# Tuning an antibody Fv against ribosomal protein uL18

The target is large ribosomal subunit protein uL18 from Candidatus Saccharibacteria: MNSLKKKIHNSNLRKNRVRAKISGTPERPRLSARISNLHVSAQIIDDTTHQTIASVTTVGQKTAKGNLTEKATWVGNEIAKKAKANKVKQVAFDRGDKKYHGRIKALADAARAGGLEF

The starting antibody Fv is: VH: EVQLVQSGAEVKKPGESLKISCKGSGYLSISLIIAWVRQMPGKGLEWMGMIFVYFGSTRYSPSFQGQVTISADKSITTAYLQWSSLKASDTAMYYCARSDVSKNIPFDYWGQGTLVTVSS VL: DIVMTQTPLSSPVTLGQPASISCRSSQSLLDIFDQNWLSWLQQRPGQPPRLLIYKASNRASGVPDRFSGSGAGTDFTLKISRVEAEDVGVYYCMQLRSAPYTFGGGTKVEIK

The two are predicted to dock like this:
């Protein structure tokens, strides 16, 4: 019990530190990405109003086939297109505790190629 | 083995249309980007824009937005650069360059160039 | 737009001697993943550009180790440790941090 409570507490501290560093504004909203076992999604969020400006998910998408890296590339391209449609150029990318590797790298690199700055 | 092979030199008059091509070898990657770069005579390099070949999504430099059209035919891994009405100021060498977003090396291969001459 | 400034404009070099080319950007090229989005290109006379260095310091395949890149943020350097006759040409830095992607004005390396 005490070891599990310590692990949960330490994870919460890490999450809180990341959120304190990454906060979306109307001028530079937060880009958040989620990668599950089968799917990739991303959102652009204005944290001052708690409004989602744009959202992309591979759930239910015929064109988002392939492995998770290919899905991440698709999501990166699509979220950049939606950002442009909503006149968003600069974002604060919320990587959470994820490293720049594989799928997050693919999403980030595609989003930049599509015109997002971060 | 990666190669970008561009279409041949063109001599045109002002007002004529033109479509030049850049064909890539090998597999079409979902992450493949082809960019177009202009080099005016005796000048440096200018990025004109690029296309995600698989998706068809394009991005233009503001200086070239509305001046050219970038398109692709993914079935033959080919990108195109197209003018509806050429001007004498379009006289230049045009290069294509590829990038694969899933690779860590941007614009790692360049085509041989297509010289476009526009004169009365 | 990010402005890229190269110096010198011309670099005449004695064979076997080093050359150094500077590139400065109007904005930082560093991203949140600590990657510097700066490439160095070589254009030999009559040839297309060729990638030498990417992400500030990584040599592209087939590039001799006499070429090295360094720097971060806004200040970058390409060094040729021992210039050979085949190194004659124009060298460009290119930023890929923010579109429109932009090039430096070029540095002509020539043998004196």
């Amino acid at each position: 019990m005490n070891s599990l409570k310590k692990k949960i507490h330490n994870s919460n501290l890490r999450k809180n530190r990341v959120r304190a560093k990454i906060s979306g504004t109307p001028e530079r909203p937060r880009l958040s990405a989620r990668i599950s076992n089968l799917h990739v999604s991303a959102q652009i969020i204005d944290d001052t109003t708690h409004q989602t400006i744009a959202s992309v998910t591979t759930v239910g998408q015929k064109t988002a086939k392939g492995n998770l890296t290919e899905k991440a590339t698709w999501v990166g391209n699509e979220i950049a297109k939606k950002a442009k449609a909503n006149k968003v150029k600069q974002v604060a990318f919320d990587r959470g505790d994820k490293k720049y590797h594989g799928r997050i790298k693919a999403l980030a690199d595609a989003a930049r190629a599509g015109g997002l700055e971060f | 083995e990666v190669q970008l092979v561009q279409s041949g030199a063109e001599v045109k008059k002002p007002g004529e249309s033109l479509k030049i091509s850049c064909k890539g070898s090998g597999y079409l990657s979902i992450s493949l980007i082809i960019a177009w770069v202009r080099q005016m005579p005796g000048k440096g390099l200018e990025w004109m824009g690029m296309i995600f070949v698989y998706f068809g999504s394009t991005r233009y430099s503001p200086s070239f937005q509305g001046q050219v059209t970038i398109s692709a035919d993914k079935s033959i891994t080919t990108a195109y650069l197209q003018w509806s009405s050429l001007k004498a100021s379009d006289t230049a060498m045009y290069y294509c360059a590829r990038s694969d977003v899933s690779k860590n090396i941007p614009f790692d291969y360049w085509g041989q160039g297509t010289l476009v001459t526009v004169s009365s | 737009d990010i402005v890229m400034t190269q110096t010198p404009l011309s670099s005449p070099v004695t064979l076997g001697q080093p050359a150094s080319i500077s590139c400065r950007s109007s904005q930082s090229l560093l991203d949140i993943f600590d990657q510097n989005w700066l490439s160095w290109l070589q254009q030999r006379p009559g040839q297309p550009p060729r990638l030498l260095i990417y992400k500030a310091s990584n040599r592209a395949s087939g590039v001799p180790d006499r070429f090295s890149g360094s720097g971060a943020g806004t200040d970058f350097t390409l060094k040729i440790s021992r210039v050979e006759a085949e190194d004659v040409g124009v060298y460009y830095c290119m930023q890929l941090r923010s579109a429109p992607y932009t090039f430096g004005g070029g540095t002509k390396v020539e043998i004196k």

The site centers on two helical stretches of the target, Glu70 to Glu78 and Ile104 to Gly114, and on nearby loops bearing Phe93, Tyr100 and Phe118. The heavy chain spans both helices, while the light chain covers the second helix and the loops.

Numbering runs sequentially along each chain, and the contact partners named for an antibody residue always belong to the target. Each candidate is compared with the template, the best design so far. All structures and binding effects here are computed predictions, not measurements.

## Heavy-chain R59A and V101K, light-chain I32E and F33M

Heavy-chain Arg59 rests against Gly114 and Gly115, and Val101 against Asp109 and Ala110. Light-chain Ile32 and Phe33 cover a largely nonpolar patch including Phe93, Ile104 and Phe118. Predicted binding after these mutations is worse than the template's. No reliable pose emerges, possibly because charges replace hydrophobic contacts.

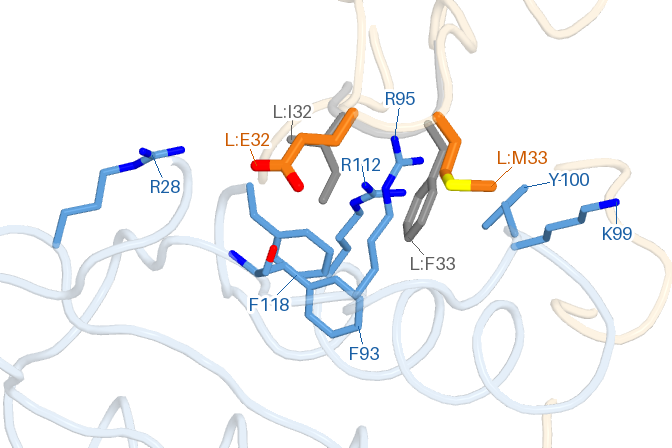
Light-chain F33M and I32E are overlaid on the template's pose near target Phe93, Tyr100 and Phe118, with old side chains gray, new ones orange and target residues blue. In every panel, a dashed line is a polar contact in that particular model; the text goes by what most predictions agree on, which may be fewer bonds.

## Heavy-chain F52L and V101N

Heavy-chain Phe52 touches Asn77, Ala110 and Ala113, sharing Ala110 with heavy-chain Val101. Should the antibody carry both mutations, its affinity is expected to fall. Its placement is uncertain, but smaller or more polar side chains may cover these alanines poorly.

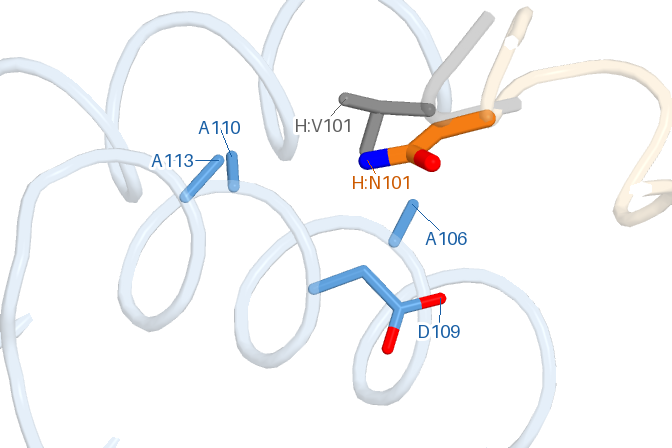
Heavy-chain V101N appears with target Ala106, Asp109, Ala110 and Ala113.

## Heavy-chain K103H, light-chain D31L

Heavy-chain Lys103 grazes Lys105, and light-chain Asp31 forms a salt bridge with Arg112. Together, the mutations reduce predicted binding. Losing the bridge is a plausible cause, though there is no dependable structure to check.

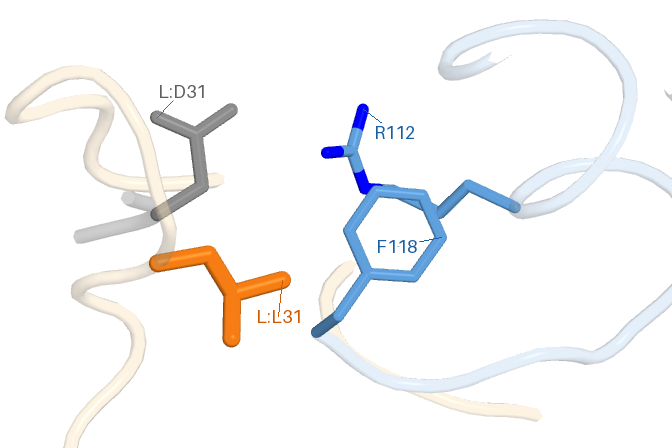
Light-chain D31L appears with target Arg112 and Phe118.

## Heavy-chain I30K, light-chain I32W, F33D and S98F

Heavy-chain Ile30 leans on Glu70. Light-chain Ile32 and Phe33 occupy the nonpolar patch, and Ser98 hydrogen-bonds to Glu117. Modelled binding with these mutations is weaker than the template's. The complex is unresolved; aspartate on a nonpolar surface is one suspect among several.

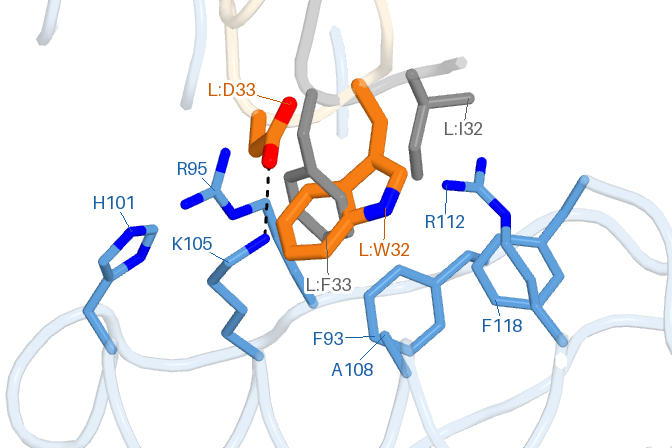
Light-chain I32W and F33D appear with target Phe93, Ala108, Arg112 and Phe118.

## Light-chain Q35E

Light-chain Gln35 lies against Tyr100. Should it become glutamate, affinity is predicted to rise, so this candidate becomes the template. Glu35 forms a salt bridge with Lys105, which light-chain Phe33 now also touches while leaving Phe93 and Tyr100. Glutamate is about the size of glutamine, so the added charge probably explains the gain.

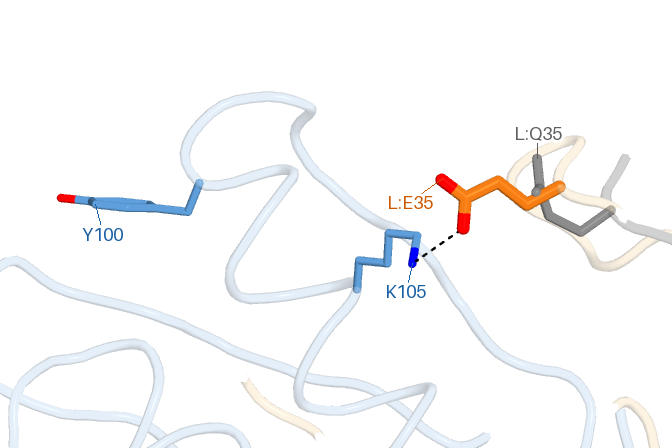
Light-chain Q35E appears with target Tyr100 and Lys105.

## Heavy-chain S31E and V101P

Heavy-chain Ser31 and Val101 both touch Thr73 in this template, and the valine still meets Asp109 and Ala110. The mutations sharply reduce computed binding. New contacts cannot be assigned, but proline may distort CDR-H3, and target Glu70 may repel the glutamate.

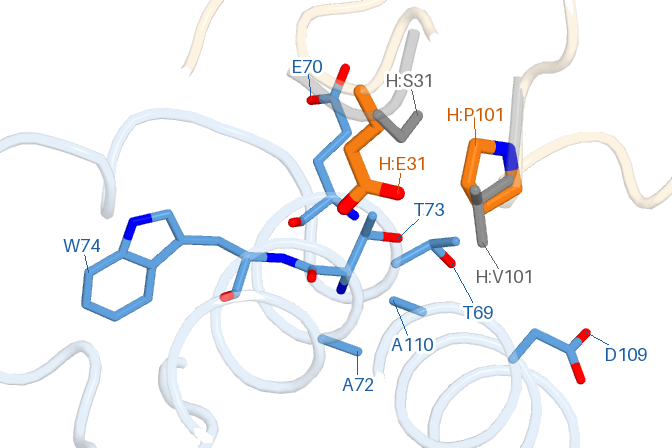
Heavy-chain S31E and V101P are overlaid on the template's pose near target Glu70, Thr73, Asp109 and Ala110.

## Light-chain Y101Q

Light-chain Tyr101 only brushes Ala113. Predicted binding after Y101Q is far worse than the template's, with no trustworthy pose. So slight a contact does not explain the loss; the ring may instead support the antibody's own loops.

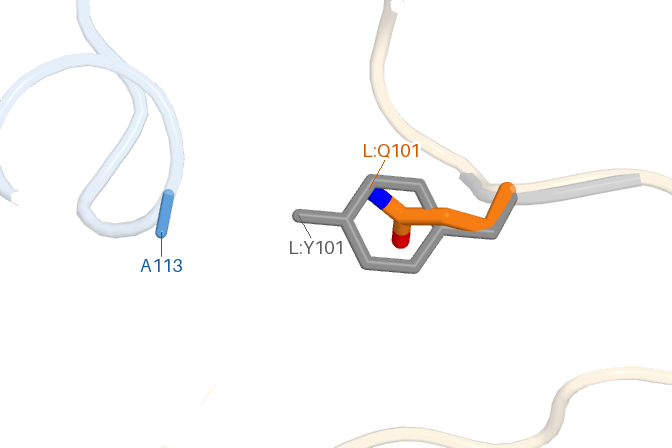
Light-chain Y101Q is overlaid on the template's pose near target Ala113.

## Heavy-chain I30D and F55E, light-chain I32W and F33E

Heavy-chain Ile30 meets Glu70, and Phe55 meets Trp74 and Asn77. Light-chain Ile32 touches Phe93, Arg95 and Phe118, while Phe33's partners include Ile104 and Ala108. Should the antibody carry all four mutations, its affinity is expected to fall steeply. No clear binding mode remains, plausibly because acids replace three hydrophobic side chains and are costly to bury.

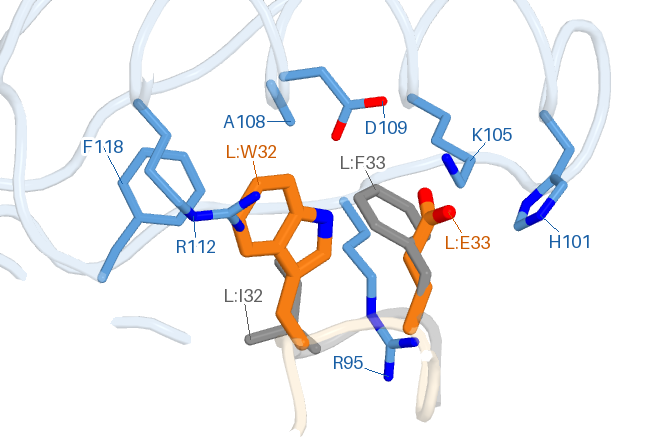
Light-chain I32W and F33E are overlaid on the template's pose near target Arg95, Lys105, Ala108 and Phe118.

## Heavy-chain S57T and V101I

Heavy-chain Ser57 now scarcely reaches Asn77, while Val101 contacts Thr73, Asp109 and Ala110. This pair boosts predicted binding and is carried forward. Thr57 hydrogen-bonds to Asn77 and touches Lys81, and Ile101 covers Ala106, Asp109 and Ala110. Each adds one carbon while keeping its chemistry, which may improve the fit, though their effects cannot be separated.

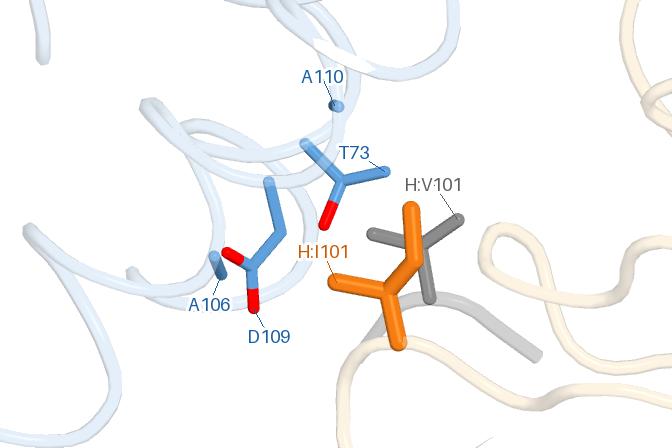
Heavy-chain V101I appears with target Thr73, Ala106, Asp109 and Ala110.

## Heavy-chain S31P and T57V

Heavy-chain Ser31 and Thr57 hydrogen-bond to Thr73 and Asn77, respectively. Computed binding after these mutations is much weaker than the template's. The antibody cannot be placed reliably. Both hydroxyls are gone, which may matter, as may proline's constraint on the backbone.

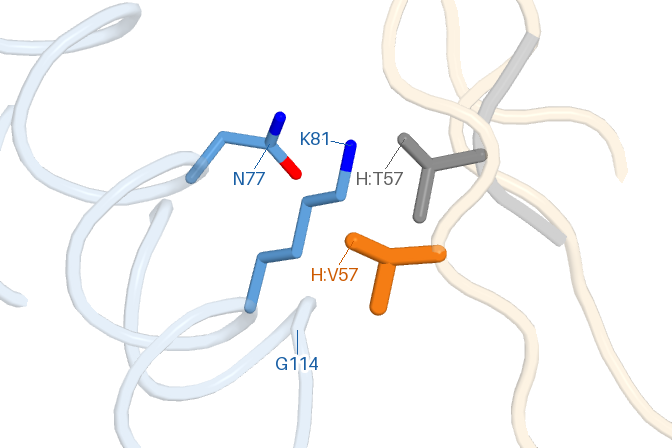
Heavy-chain T57V appears with target Asn77, Lys81 and Gly114.

## Heavy-chain N104D, light-chain W37R

Heavy-chain Asn104 skims Asp109, and light-chain Trp37 rests against it. With both mutations, affinity is predicted to rise, and they join the template. Asp104 forms a salt bridge with Lys105, and Arg37 forms one with Asp109. These pairings apparently outweigh having Asp104 near target Asp109 and Arg37 near target Arg112.

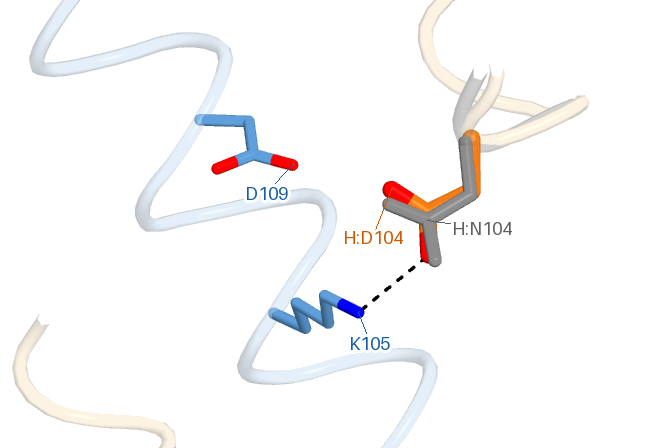
Heavy-chain N104D appears with target Lys105 and Asp109.

## Light-chain D34K

Light-chain Asp34 makes marginal contact with Arg95. Reversing its charge leaves predicted binding about the same, and the template stays. Lys34 finds no lasting partner, suggesting that this position contributes little.

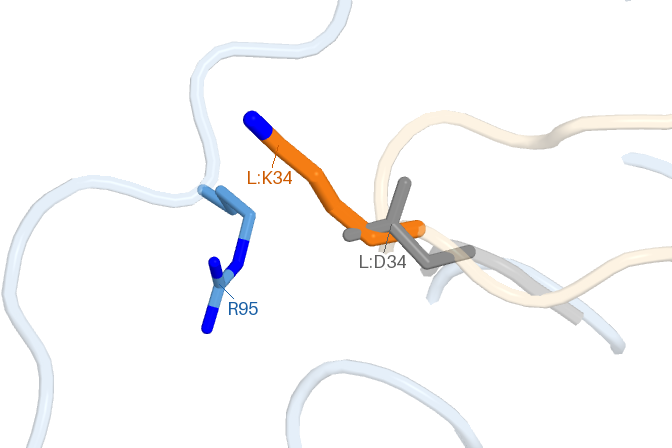
Light-chain D34K appears with target Arg95.

## Heavy-chain F52M, T58P, R59I and S99D

Heavy-chain Phe52 contacts Thr73, Asn77 and Ala110. Arg59 hydrogen-bonds to the Arg112 backbone and touches Ala113 and Gly115, while Thr58 and Ser99 have no stable target partners. Modelled binding after these mutations is better than the template's, and all are kept.

Met52 covers Ala110 and Ala113, and Ile59 covers Ala113 and Gly114. Such small target residues plausibly let nonpolar side chains settle close to the helix. Pro58 and Asp99 make no steady contact, so any contribution from them is probably indirect.

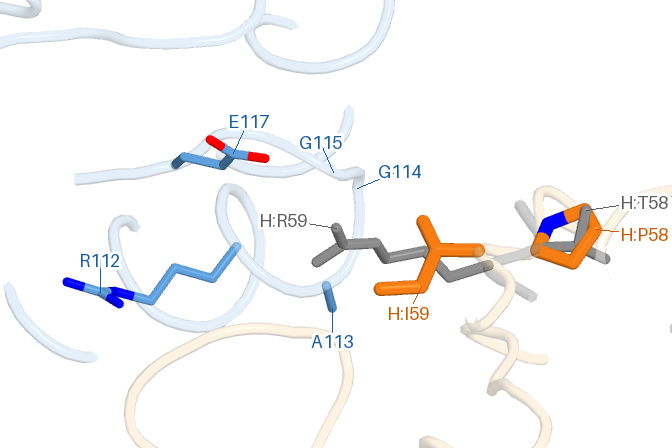
Heavy-chain R59I and T58P appear with target Arg112, Ala113, Gly114 and Gly115.

## Light-chain I32S and R97W

Light-chain Ile32 nestles against Phe93 and Phe118, and its backbone hydrogen-bonds to Arg95. Light-chain Arg97 hydrogen-bonds to the Phe118 backbone and, through its own backbone, to Arg112. Should both change, affinity is expected to drop sharply. Ser32 touches Phe118 and forms a backbone hydrogen bond with it, while Trp97 lies on Glu117. These contacts seem a poor exchange for isoleucine's bulk and arginine's hydrogen bonds.

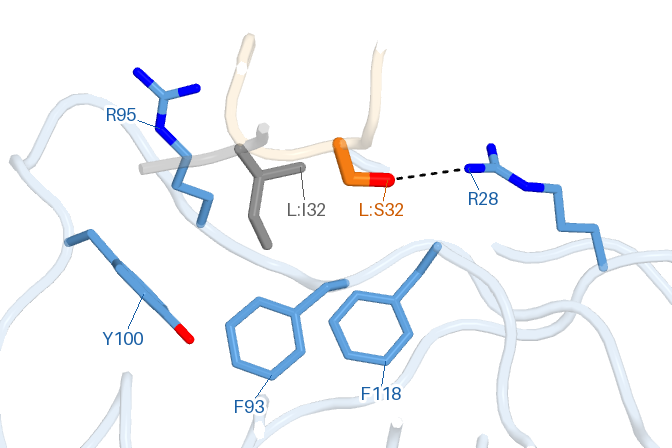
Light-chain I32S appears with target Phe93, Arg95 and Phe118.

## Heavy-chain I30P, light-chain R97L

Heavy-chain Ile30 sits against Glu70, Thr73 and Trp74, and light-chain Arg97 bonds to Arg112 and Phe118. These mutations greatly reduce predicted binding. Pro30 only grazes Glu70 and Thr73, and Leu97 hardly reaches Arg112. Lost packing, lost hydrogen bonds or both could be responsible.

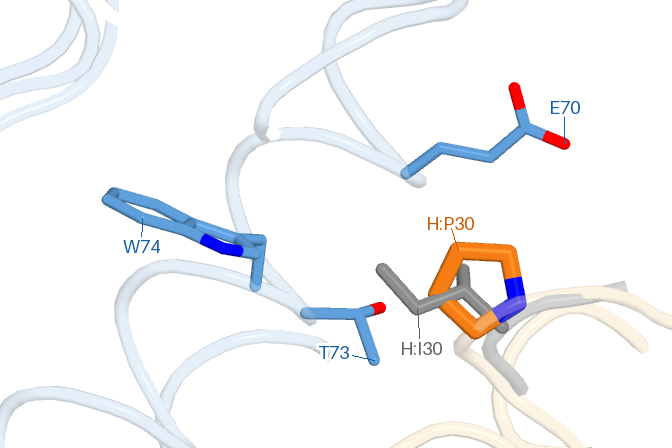
Heavy-chain I30P appears with target Glu70, Thr73 and Trp74.

## The resulting design

The best design carries heavy-chain F52M, S57T, T58P, R59I, S99D, V101I and N104D with light-chain Q35E and W37R. It is predicted to bind far better than the start, with a confidently modelled interface.

Its sequence is: VH: EVQLVQSGAEVKKPGESLKISCKGSGYLSISLIIAWVRQMPGKGLEWMGMIMVYFGTPIYSPSFQGQVTISADKSITTAYLQWSSLKASDTAMYYCARDDISKDIPFDYWGQGTLVTVSS VL: DIVMTQTPLSSPVTLGQPASISCRSSQSLLDIFDENRLSWLQQRPGQPPRLLIYKASNRASGVPDRFSGSGAGTDFTLKISRVEAEDVGVYYCMQLRSAPYTFGGGTKVEIK

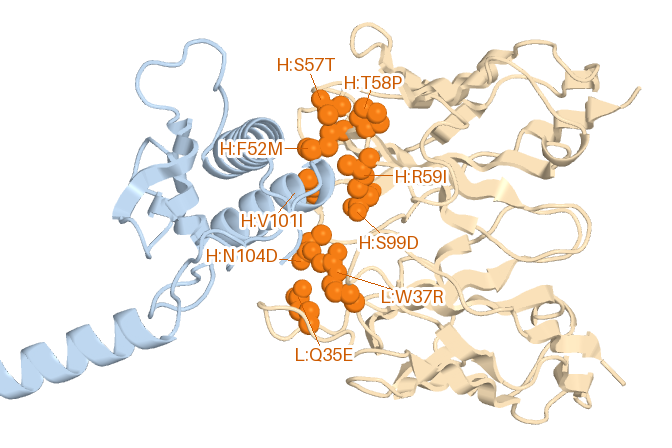
The whole complex shows the target in pale blue and the antibody in pale orange, with side chains that differ from the start as orange spheres.

## What this target wants

The predictions favor charges matched to the target's second helix: acids at light-chain 35 and heavy-chain 104 for Lys105, and arginine at light-chain 37 for Asp109. Of these, only Q35E is tested alone.

Around them, they favor hydrophobic coverage. Heavy-chain Met52, Ile59 and Ile101 lie over the target's alanine-rich surface, and heavy-chain Ile30 and Phe55 meet Trp74. Light-chain Ile32 covers Phe93 and Phe118, and light-chain Phe33 covers Tyr100, Ile104 and Ala108. Hydrogen-bonding side chains appear preferred at heavy-chain 57 and light-chain 97, and light-chain Tyr101 is worth keeping despite its slight contact.

The predictions disfavor candidates that put charges at the hydrophobic positions or proline at heavy-chain 30, 31 or 101, although each of these warnings rests on combined mutations.